# Fitting a minibinder to a guanylyltransferase

The surface this binder covers on 2-phospho-L-lactate guanylyltransferase, from Methanosphaerula palustris, centres on a helix rich in acidic side chains. To one side lies an aromatic patch with an arginine nearby, and to the other a stretch of strand and loop with both nonpolar and basic residues.

Target sequence: MTPLAVIPFRPLNPKSRLSGIMTREERELFAAAMLTDVIGAVTAAGCTPLVLATTPYTVASVRVRVTDADLSTALNTLLRDQDGPVLIMMADIPLATKEAITAVISADADVAIVPGRGGGTNAIYLQQGSSFATDYYGQSFMKHCRIAEERNLSLEVIDSFRLYVDIDEEEDLVDLLIHGTGESAALLRSFGFQPISMKGRVSVIRSSP

Starting minibinder, 77 residues: SDLHELEIESYVRRRFYALALKLFLAHVKELRKKGLKDEVAEAFQIGFEVFEERNDEGNPGFRRFKKGVLALHKKLS

This is the structural model for those sequences.
Amino acid sequence: MTPLAVIPFRPLNPKSRLSGIMTREERELFAAAMLTDVIGAVTAAGCTPLVLATTPYTVASVRVRVTDADLSTALNTLLRDQDGPVLIMMADIPLATKEAITAVISADADVAIVPGRGGGTNAIYLQQGSSFATDYYGQSFMKHCRIAEERNLSLEVIDSFRLYVDIDEEEDLVDLLIHGTGESAALLRSFGFQPISMKGRVSVIRSSP
Amino acid sequence: SDLHELEIESYVRRRFYALALKLFLAHVKELRKKGLKDEVAEAFQIGFEVFEERNDEGNPGFRRFKKGVLALHKKLS
């Protein structure tokens, strides 16, 4: 059964932590480029993408559902009707590849979780969407592990660099510039971003194009 | 300007030490195949800096990285 890949997405005023180095228009283009990269990865892995957007939005050849509910409520409403496999995949993980996603959706456990920074959750794969409910508030990784346990669902934690790296602040752009091969990495370079290493530390610089 | 150094730092700052070690070993192997002795020495300096400038001995991947770099250095010296 083809997995449904649900990708939450905020089209307007995204990535506010990048506002010191990108204009609002640049952040919107960048968030859209990252979404394109994630859609490409999940599609290449054999998933059907569904974008769950906070405002009206269009992606060519991809179904978009608009919701004004909070993330967990919107996802849980969708999960209740899904008797088949569901991948929940954050839109800001542009290093995602076919291979990385395939490793997640090939897991034998009832629930496979990719942790994010600061106790977050970057991806969840469910053999059966209706078996699970999400809680993204606060320390969501541990909450999701607890939910799986309470529901007697087997759990696998996936250790993946490509899926661990979400892009949220200036320091994160280094990883995308080094490892990225998709539209978001190309866009960053067109904006004039380059990684640098000084005294064993990495950062980004932005030069005029 | 050294892409290798940037890639190593990208992995180690997120504590993906096993990937950093795999990259380090592959890079040294390729440099040796090409006879690039100065570049091999530079690669080891990058490897040494990972564990000399960090205090992460509680992480098993860190310990394996350190052990792997030192063992290869001894073997080749």

At the start, the binder's first helix presents S10, R13 and R14 to the acidic cluster of target E171, D172 and D175, while binder Y11, F16 and L19 gather around target F161. Each round alters the parent, meaning the best design so far. All structures and outcomes here are computed, and none has been measured.

## Round 1: Y11T, R14M, F16K

Do Y11T, R14M and F16K leave affinity intact? No, predicted affinity drops sharply. In the parent, binder Y11 and F16 rest against target F161, and binder R14 forms salt bridges with target D172 and D175. The variant cannot be placed reliably, plausibly because it gives up aromatic packing and charge pairing at once.

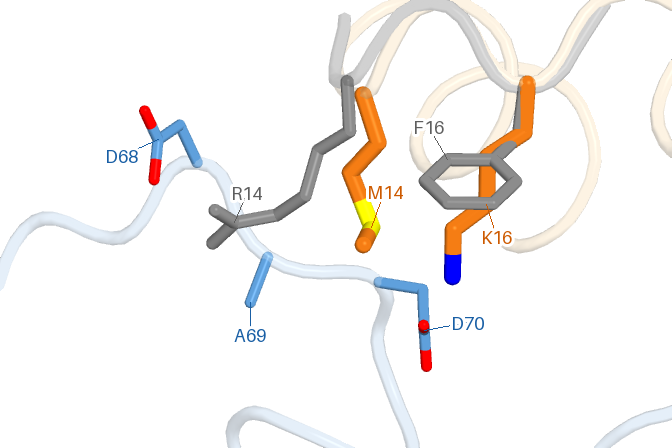
R14M and F16K near target D68, A69 and D70, with the old binder overlaid on the new pose; old side chains are gray, new ones orange and target residues blue. These views use one predicted model apiece and draw its polar contacts as dashes; a bond that most other predictions lack is treated as absent in the text.

## Round 2: R13K, F16Y

With R13K and F16Y, would the binder hold on more firmly? Yes, it is predicted to. Binder K13 keeps the salt bridge to target D175 but loses the one to E171. In the loop after the first helix, Y16 preserves the ring's packing and adds hydrogen bonds to target D159 and the S160 backbone. Both changes carry forward, though their separate effects are unknown.

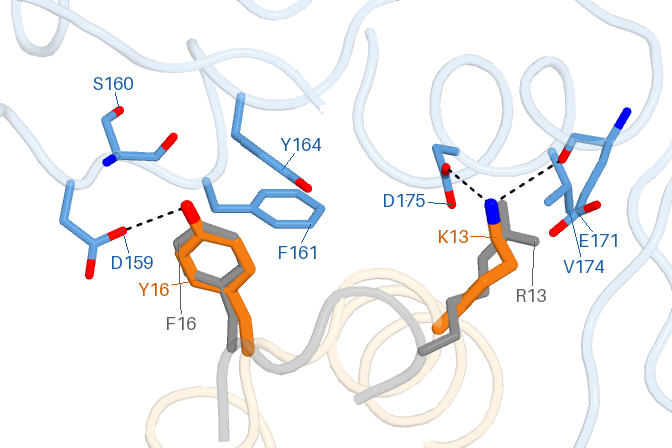
R13K and F16Y, with target D159, S160, E171 and D175.

## Round 3: E5K, K13R, Y16F

How do E5K, K13R and Y16F change binding? They erode it in the prediction. Binder R13 regains its salt bridge to target E171, F16 gives up the tyrosine's hydrogen bonds, and K5 only grazes target S197, where glutamate made a hydrogen bond. This is the starting design plus E5K, so undoing the previous round may be explanation enough.

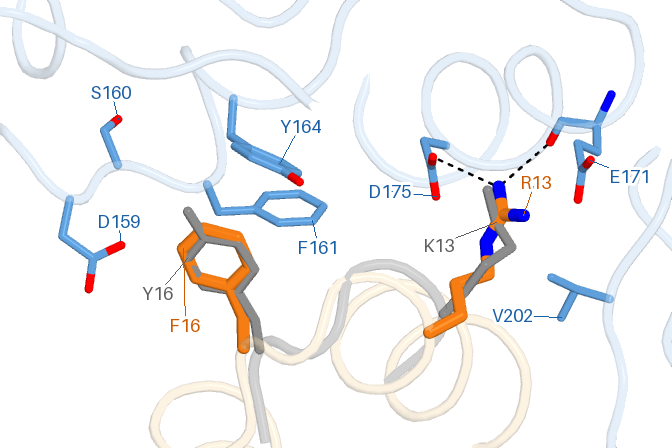
K13R and Y16F, with target D159, F161, E171 and D175.

## Round 4: L6W, S10L, Y16F

Do L6W, S10L and Y16F improve recognition of the target? No, predicted recognition becomes far worse. Binder W6 and L10 both spread over more of the target, but L10 cannot make serine's hydrogen bonds to target D175 and H179, and F16 loses those of tyrosine. Covering a charged aspartate with leucine may be costly, though the bulky tryptophan could also contribute.

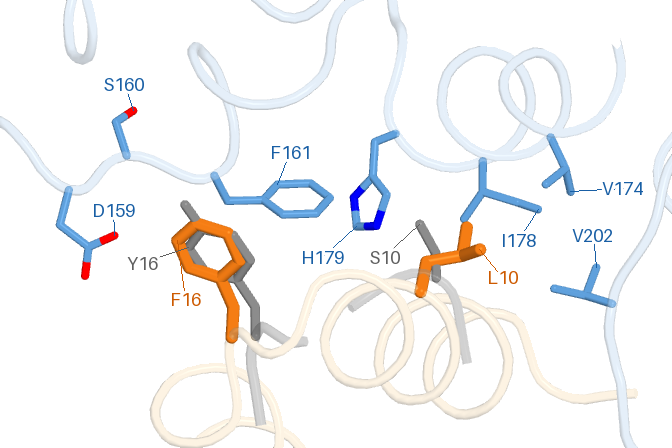
S10L and Y16F, with target D159, F161, I178 and H179.

## Round 5: E5Y, K13W, L19W

Is the E5Y, K13W, L19W variant predicted to improve on the parent? No, it is a step backward. Binder W13 abandons lysine's salt bridge with target D175 and meets G200 and R201 instead. Binder Y5 loses the hydrogen bond to target S197, and W19 only brushes target F161, where leucine sat snugly. Larger rings seem a poor exchange for these contacts.

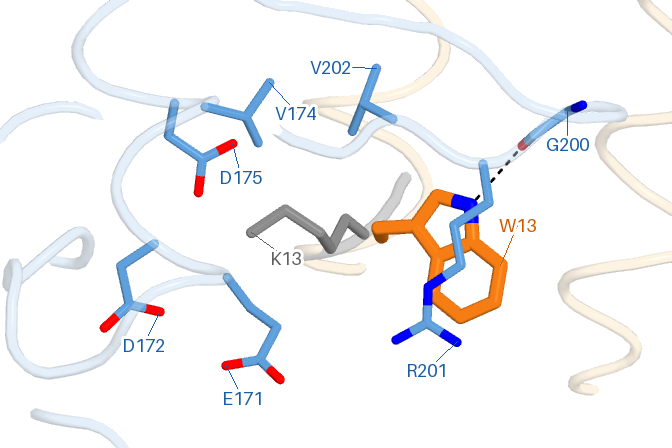
K13W, with target E171, D175, G200 and R201.

## Round 6: E5T, E7M, Y16N

Are E5T, E7M and Y16N good or bad for binding? Very bad, by prediction. The parent's E5 hydrogen-bonds to target S197, its E7 lies against I178 and H179, and its Y16 covers the aromatic patch. No trustworthy arrangement emerges for the variant, so the missing ring at position 16 is only a suspect.

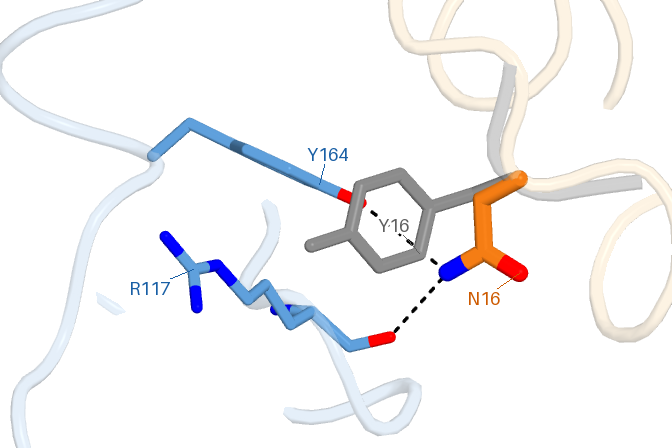
Y16N near target R117 and Y164, with the old binder overlaid on the new pose.

## Round 7: E9K, S10T, Y16I

Does affinity survive E9K, S10T and Y16I intact? No, computed affinity drops. Binder K9 keeps glutamate's contacts and adds a hydrogen bond to the target's M198 backbone. However, binder T10 no longer hydrogen-bonds to target D175, and I16 lets go of target D159 and S160. Those losses may outweigh the gain.

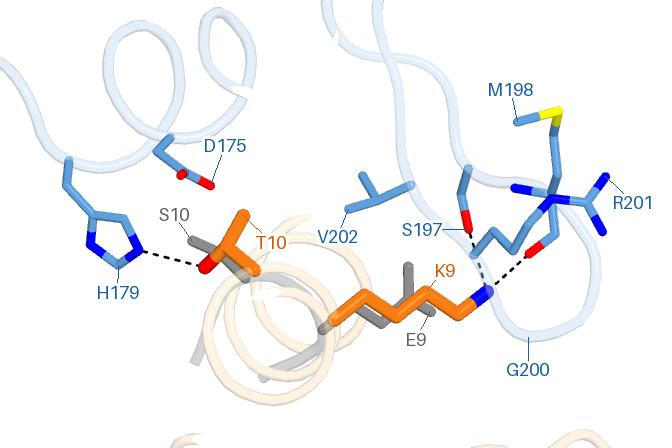
E9K and S10T, with target D175, H179, S197 and M198.

## Round 8: K13R, R14N, E49D

Would K13R, R14N and E49D give a firmer hold? Yes, the modelled hold is firmer, and all three enter the parent. Binder R13 now forms salt bridges with target E171, D172 and D175, although it sits near the positive target R117. At binder position 14, asparagine trades arginine's salt bridges and its own like-charge encounter for hydrogen bonds to target R117 and D175.

Binder D49 touches target K199 as glutamate did, while binder E53 gains a salt bridge to that lysine. A plausible reading is that one arginine can serve the acidic cluster, with a neutral neighbour better suited to target R117.

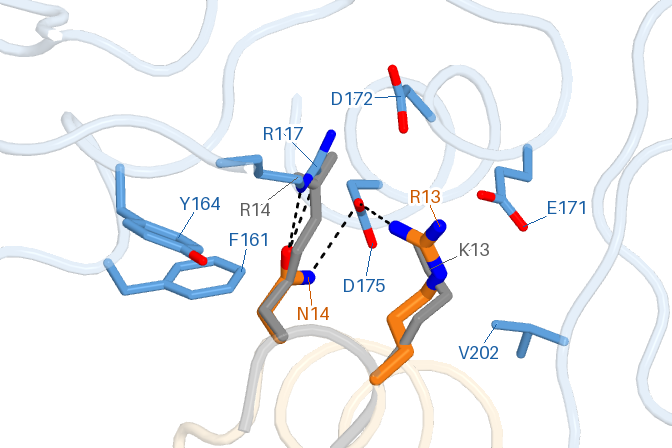
R14N and K13R, with target R117, E171, D172 and D175.

## Round 9: E9L, N14R, Y16F

What do E9L, N14R and Y16F do to binding? They leave predicted binding about as it is, and the parent stays. Binder R14 forms salt bridges with target D166, D172 and D175 but again brings positive charge near R117. Binder L9 and F16 keep much of their packing while shedding hydrogen bonds. Gains and losses may cancel.

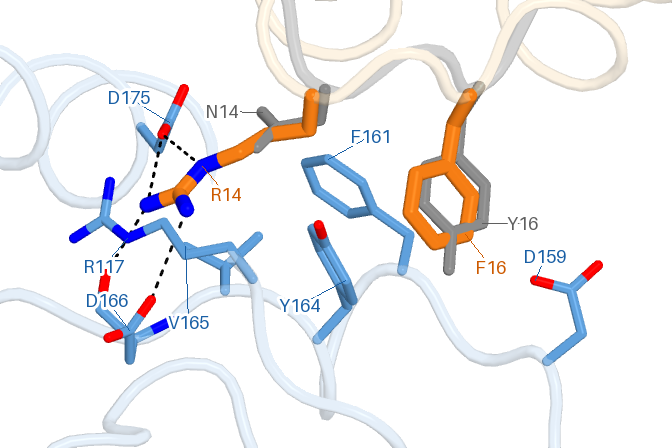
N14R and Y16F, with target R117, F161, D166 and D175.

## Round 10: D2E, E9L, Y16F

Do D2E, E9L and Y16F confer better recognition? Yes, predicted recognition improves, making this the new parent. Binder L9 lies against target G200 and V202, a reasonable setting for leucine, but loses glutamate's hydrogen bond to S197. Binder F16 stays on the aromatic patch without tyrosine's hydrogen bonds, and position 2 has no lasting contact before or after.

The contacts do not explain the gain. This variant differs from that of round 9 only at positions 2 and 14, hinting that N14 suits this background better than arginine.

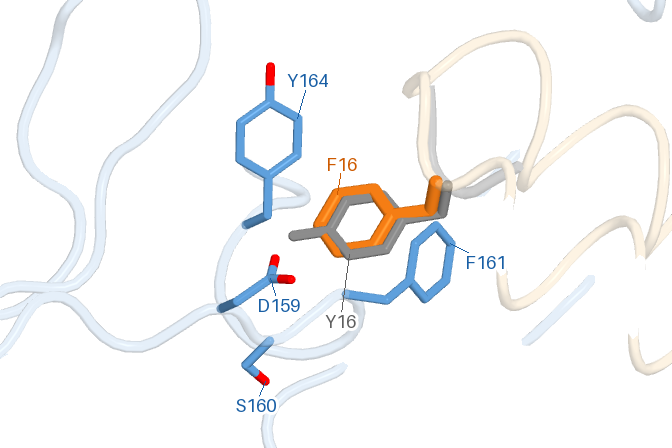
Y16F, with target D159, S160, F161 and Y164.

## Round 11: R13K, F16Y

Are R13K and F16Y expected to improve on this parent? No, the result is roughly equal, and neither is kept. Binder Y16 gains a hydrogen bond to target D159, while K13 keeps the salt bridge to target D175 but loses those to E171 and D172. The same pair helped in round 2, perhaps because arginine then had less to lose.

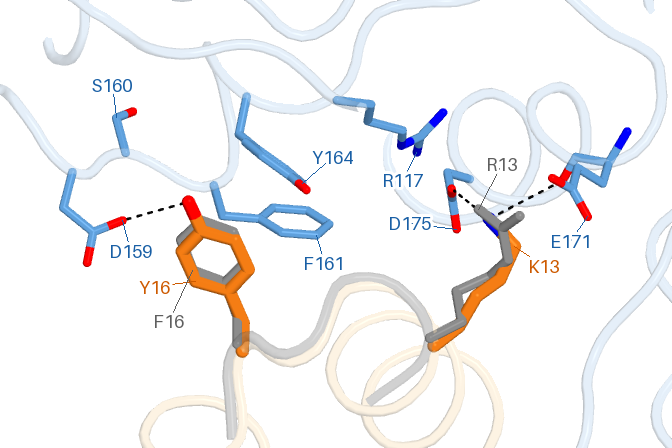
R13K and F16Y, with target R117, D159, E171 and D175.

## Round 12: E7L, N14L, L19W

Good or bad for binding: E7L, N14L and L19W? Bad, by a large predicted margin. Binder L14 presses against target D175 without asparagine's hydrogen bonds to it and to R117. Binder L7 loses touch with target H179, while W19 remains on target F161. Leucine beside charged groups may be costly, but tryptophan at 19 also featured in an earlier loss.

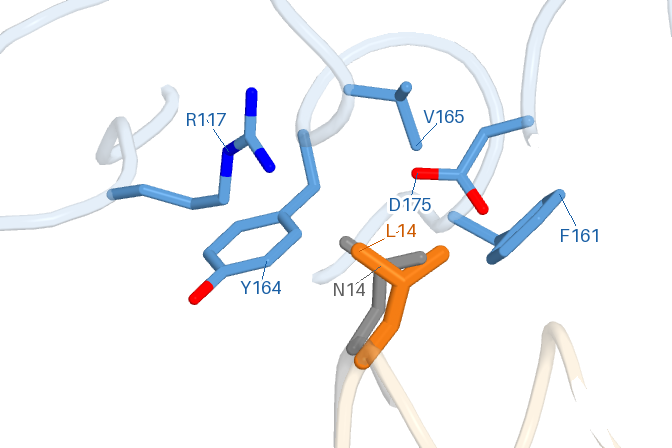
N14L, with target R117, F161, Y164 and D175.

## Round 13: R13K, N14R

Do R13K and N14R preserve affinity? No, modelled affinity falls. Binder K13 gives up salt bridges to target E171 and D172. Binder R14 pairs with target D166, D172 and D175, but replaces a hydrogen bond to R117 with likely repulsion. This reverses two changes from round 8 and supports the pairing of R13 with N14.

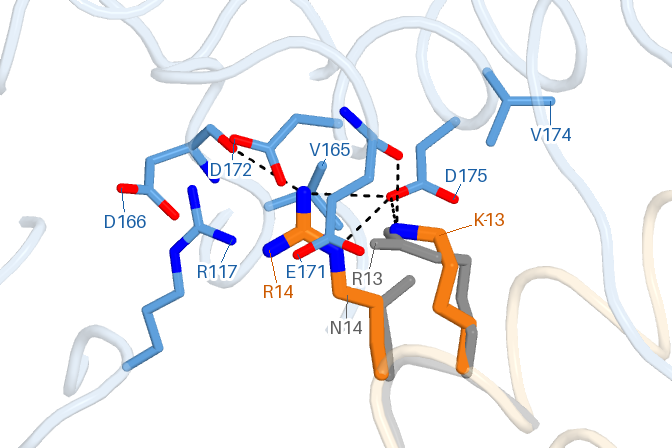
N14R and R13K, with target R117, D166, D172 and D175.

## Round 14: L9M, N14V

Would the binder grip more firmly with L9M and N14V? No, its predicted grip is about the same, so the parent stands. Binder M9 reaches beyond leucine's contacts to target S197 and R201. Binder V14 loses asparagine's hydrogen bonds but nestles against target F161, Y164 and V165. Packing can apparently stand in for those bonds, at least alongside M9.

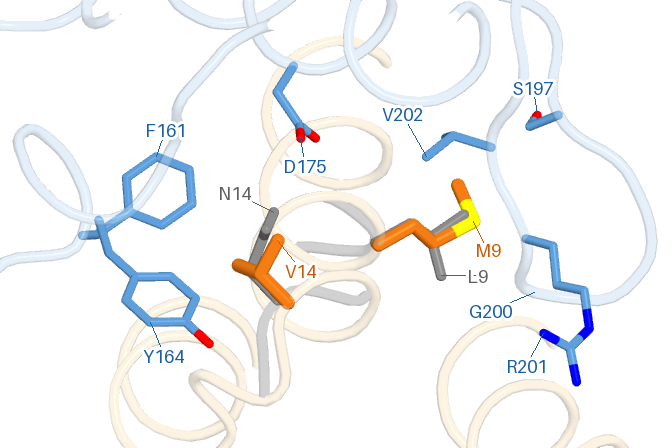
N14V and L9M, with target F161, Y164, S197 and V202.

## Round 15: Y11F, V40I

How do Y11F and V40I affect binding? Computed binding hardly moves, and neither carries forward. Binder F11 meets target F161 and H179 just as tyrosine does, suggesting that the hydroxyl is dispensable. Position 40, in the binder's third helix, makes no persistent contact with either side chain.

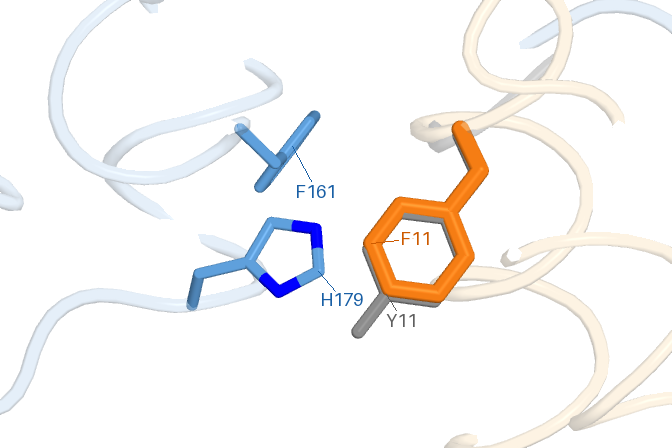
Y11F, with target F161 and H179.

## Round 16: E7Y, D49E

Do E7Y and D49E sharpen recognition? No, predicted recognition is essentially unaffected, and the parent is retained. Binder Y7 rests on target I178 and H179 as glutamate does. Binder E49 adds a hydrogen bond to the target's G200 backbone, possibly offset as binder L19 and E53 lose their packing against target F161 and K199, respectively.

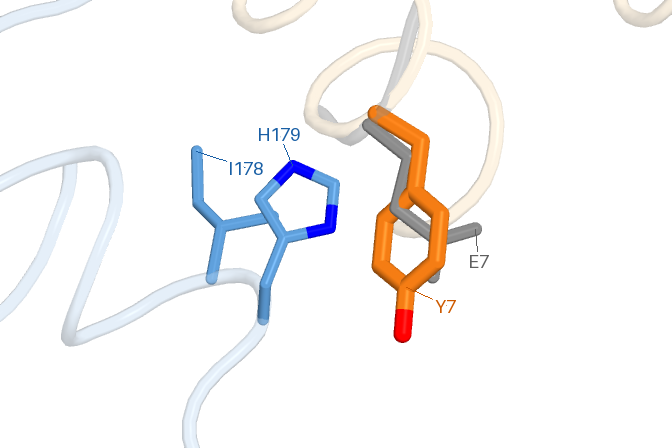
E7Y, with target I178 and H179.

## What this target wants

The best design comes from round 10 and is predicted to bind far better than the start, with a confidently modelled interface. Its net changes are D2E, E9L, R14N and E49D.

Final sequence: SELHELEILSYVRNRFYALALKLFLAHVKELRKKGLKDEVAEAFQIGFDVFEERNDEGNPGFRRFKKGVLALHKKLS

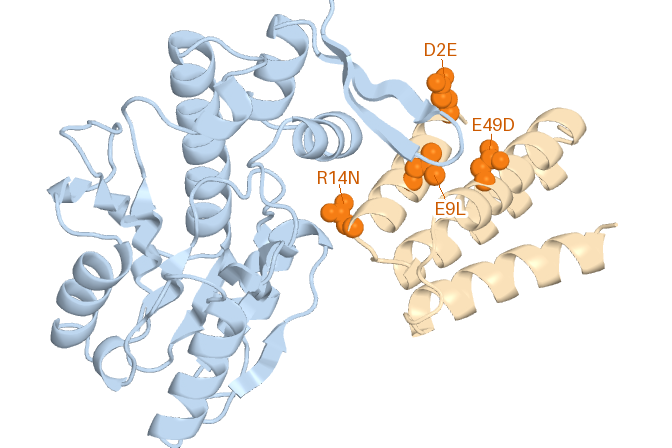
The final complex, with the target pale blue, the binder pale orange and side chains that differ from the start as orange spheres.

Because changes always came in groups, preferences at single positions are inferences. The predictions favor a polar centre on the binder's first helix: a small S10 hydrogen-bonding to target D175 and H179, R13 spanning the acidic cluster, and a compact, neutral residue at 14. Asparagine fits there, and valine appears tolerable.

Around that centre, they favor aromatic rings at binder positions 11 and 16, either phenylalanine or tyrosine, with leucine at 19 also against target F161. On the other flank, binder L6 covers target I178 and P195, and leucine or methionine at 9 meets target V202. Binder D49 and E53 add contact with target K199 from the third helix.

The predictions argue against removing the ring at binder position 16, enlarging S10, placing leucine at 14, or putting tryptophan at 6, 13 or 19. Arginine at 14 also looks less suitable than asparagine, despite its salt bridges.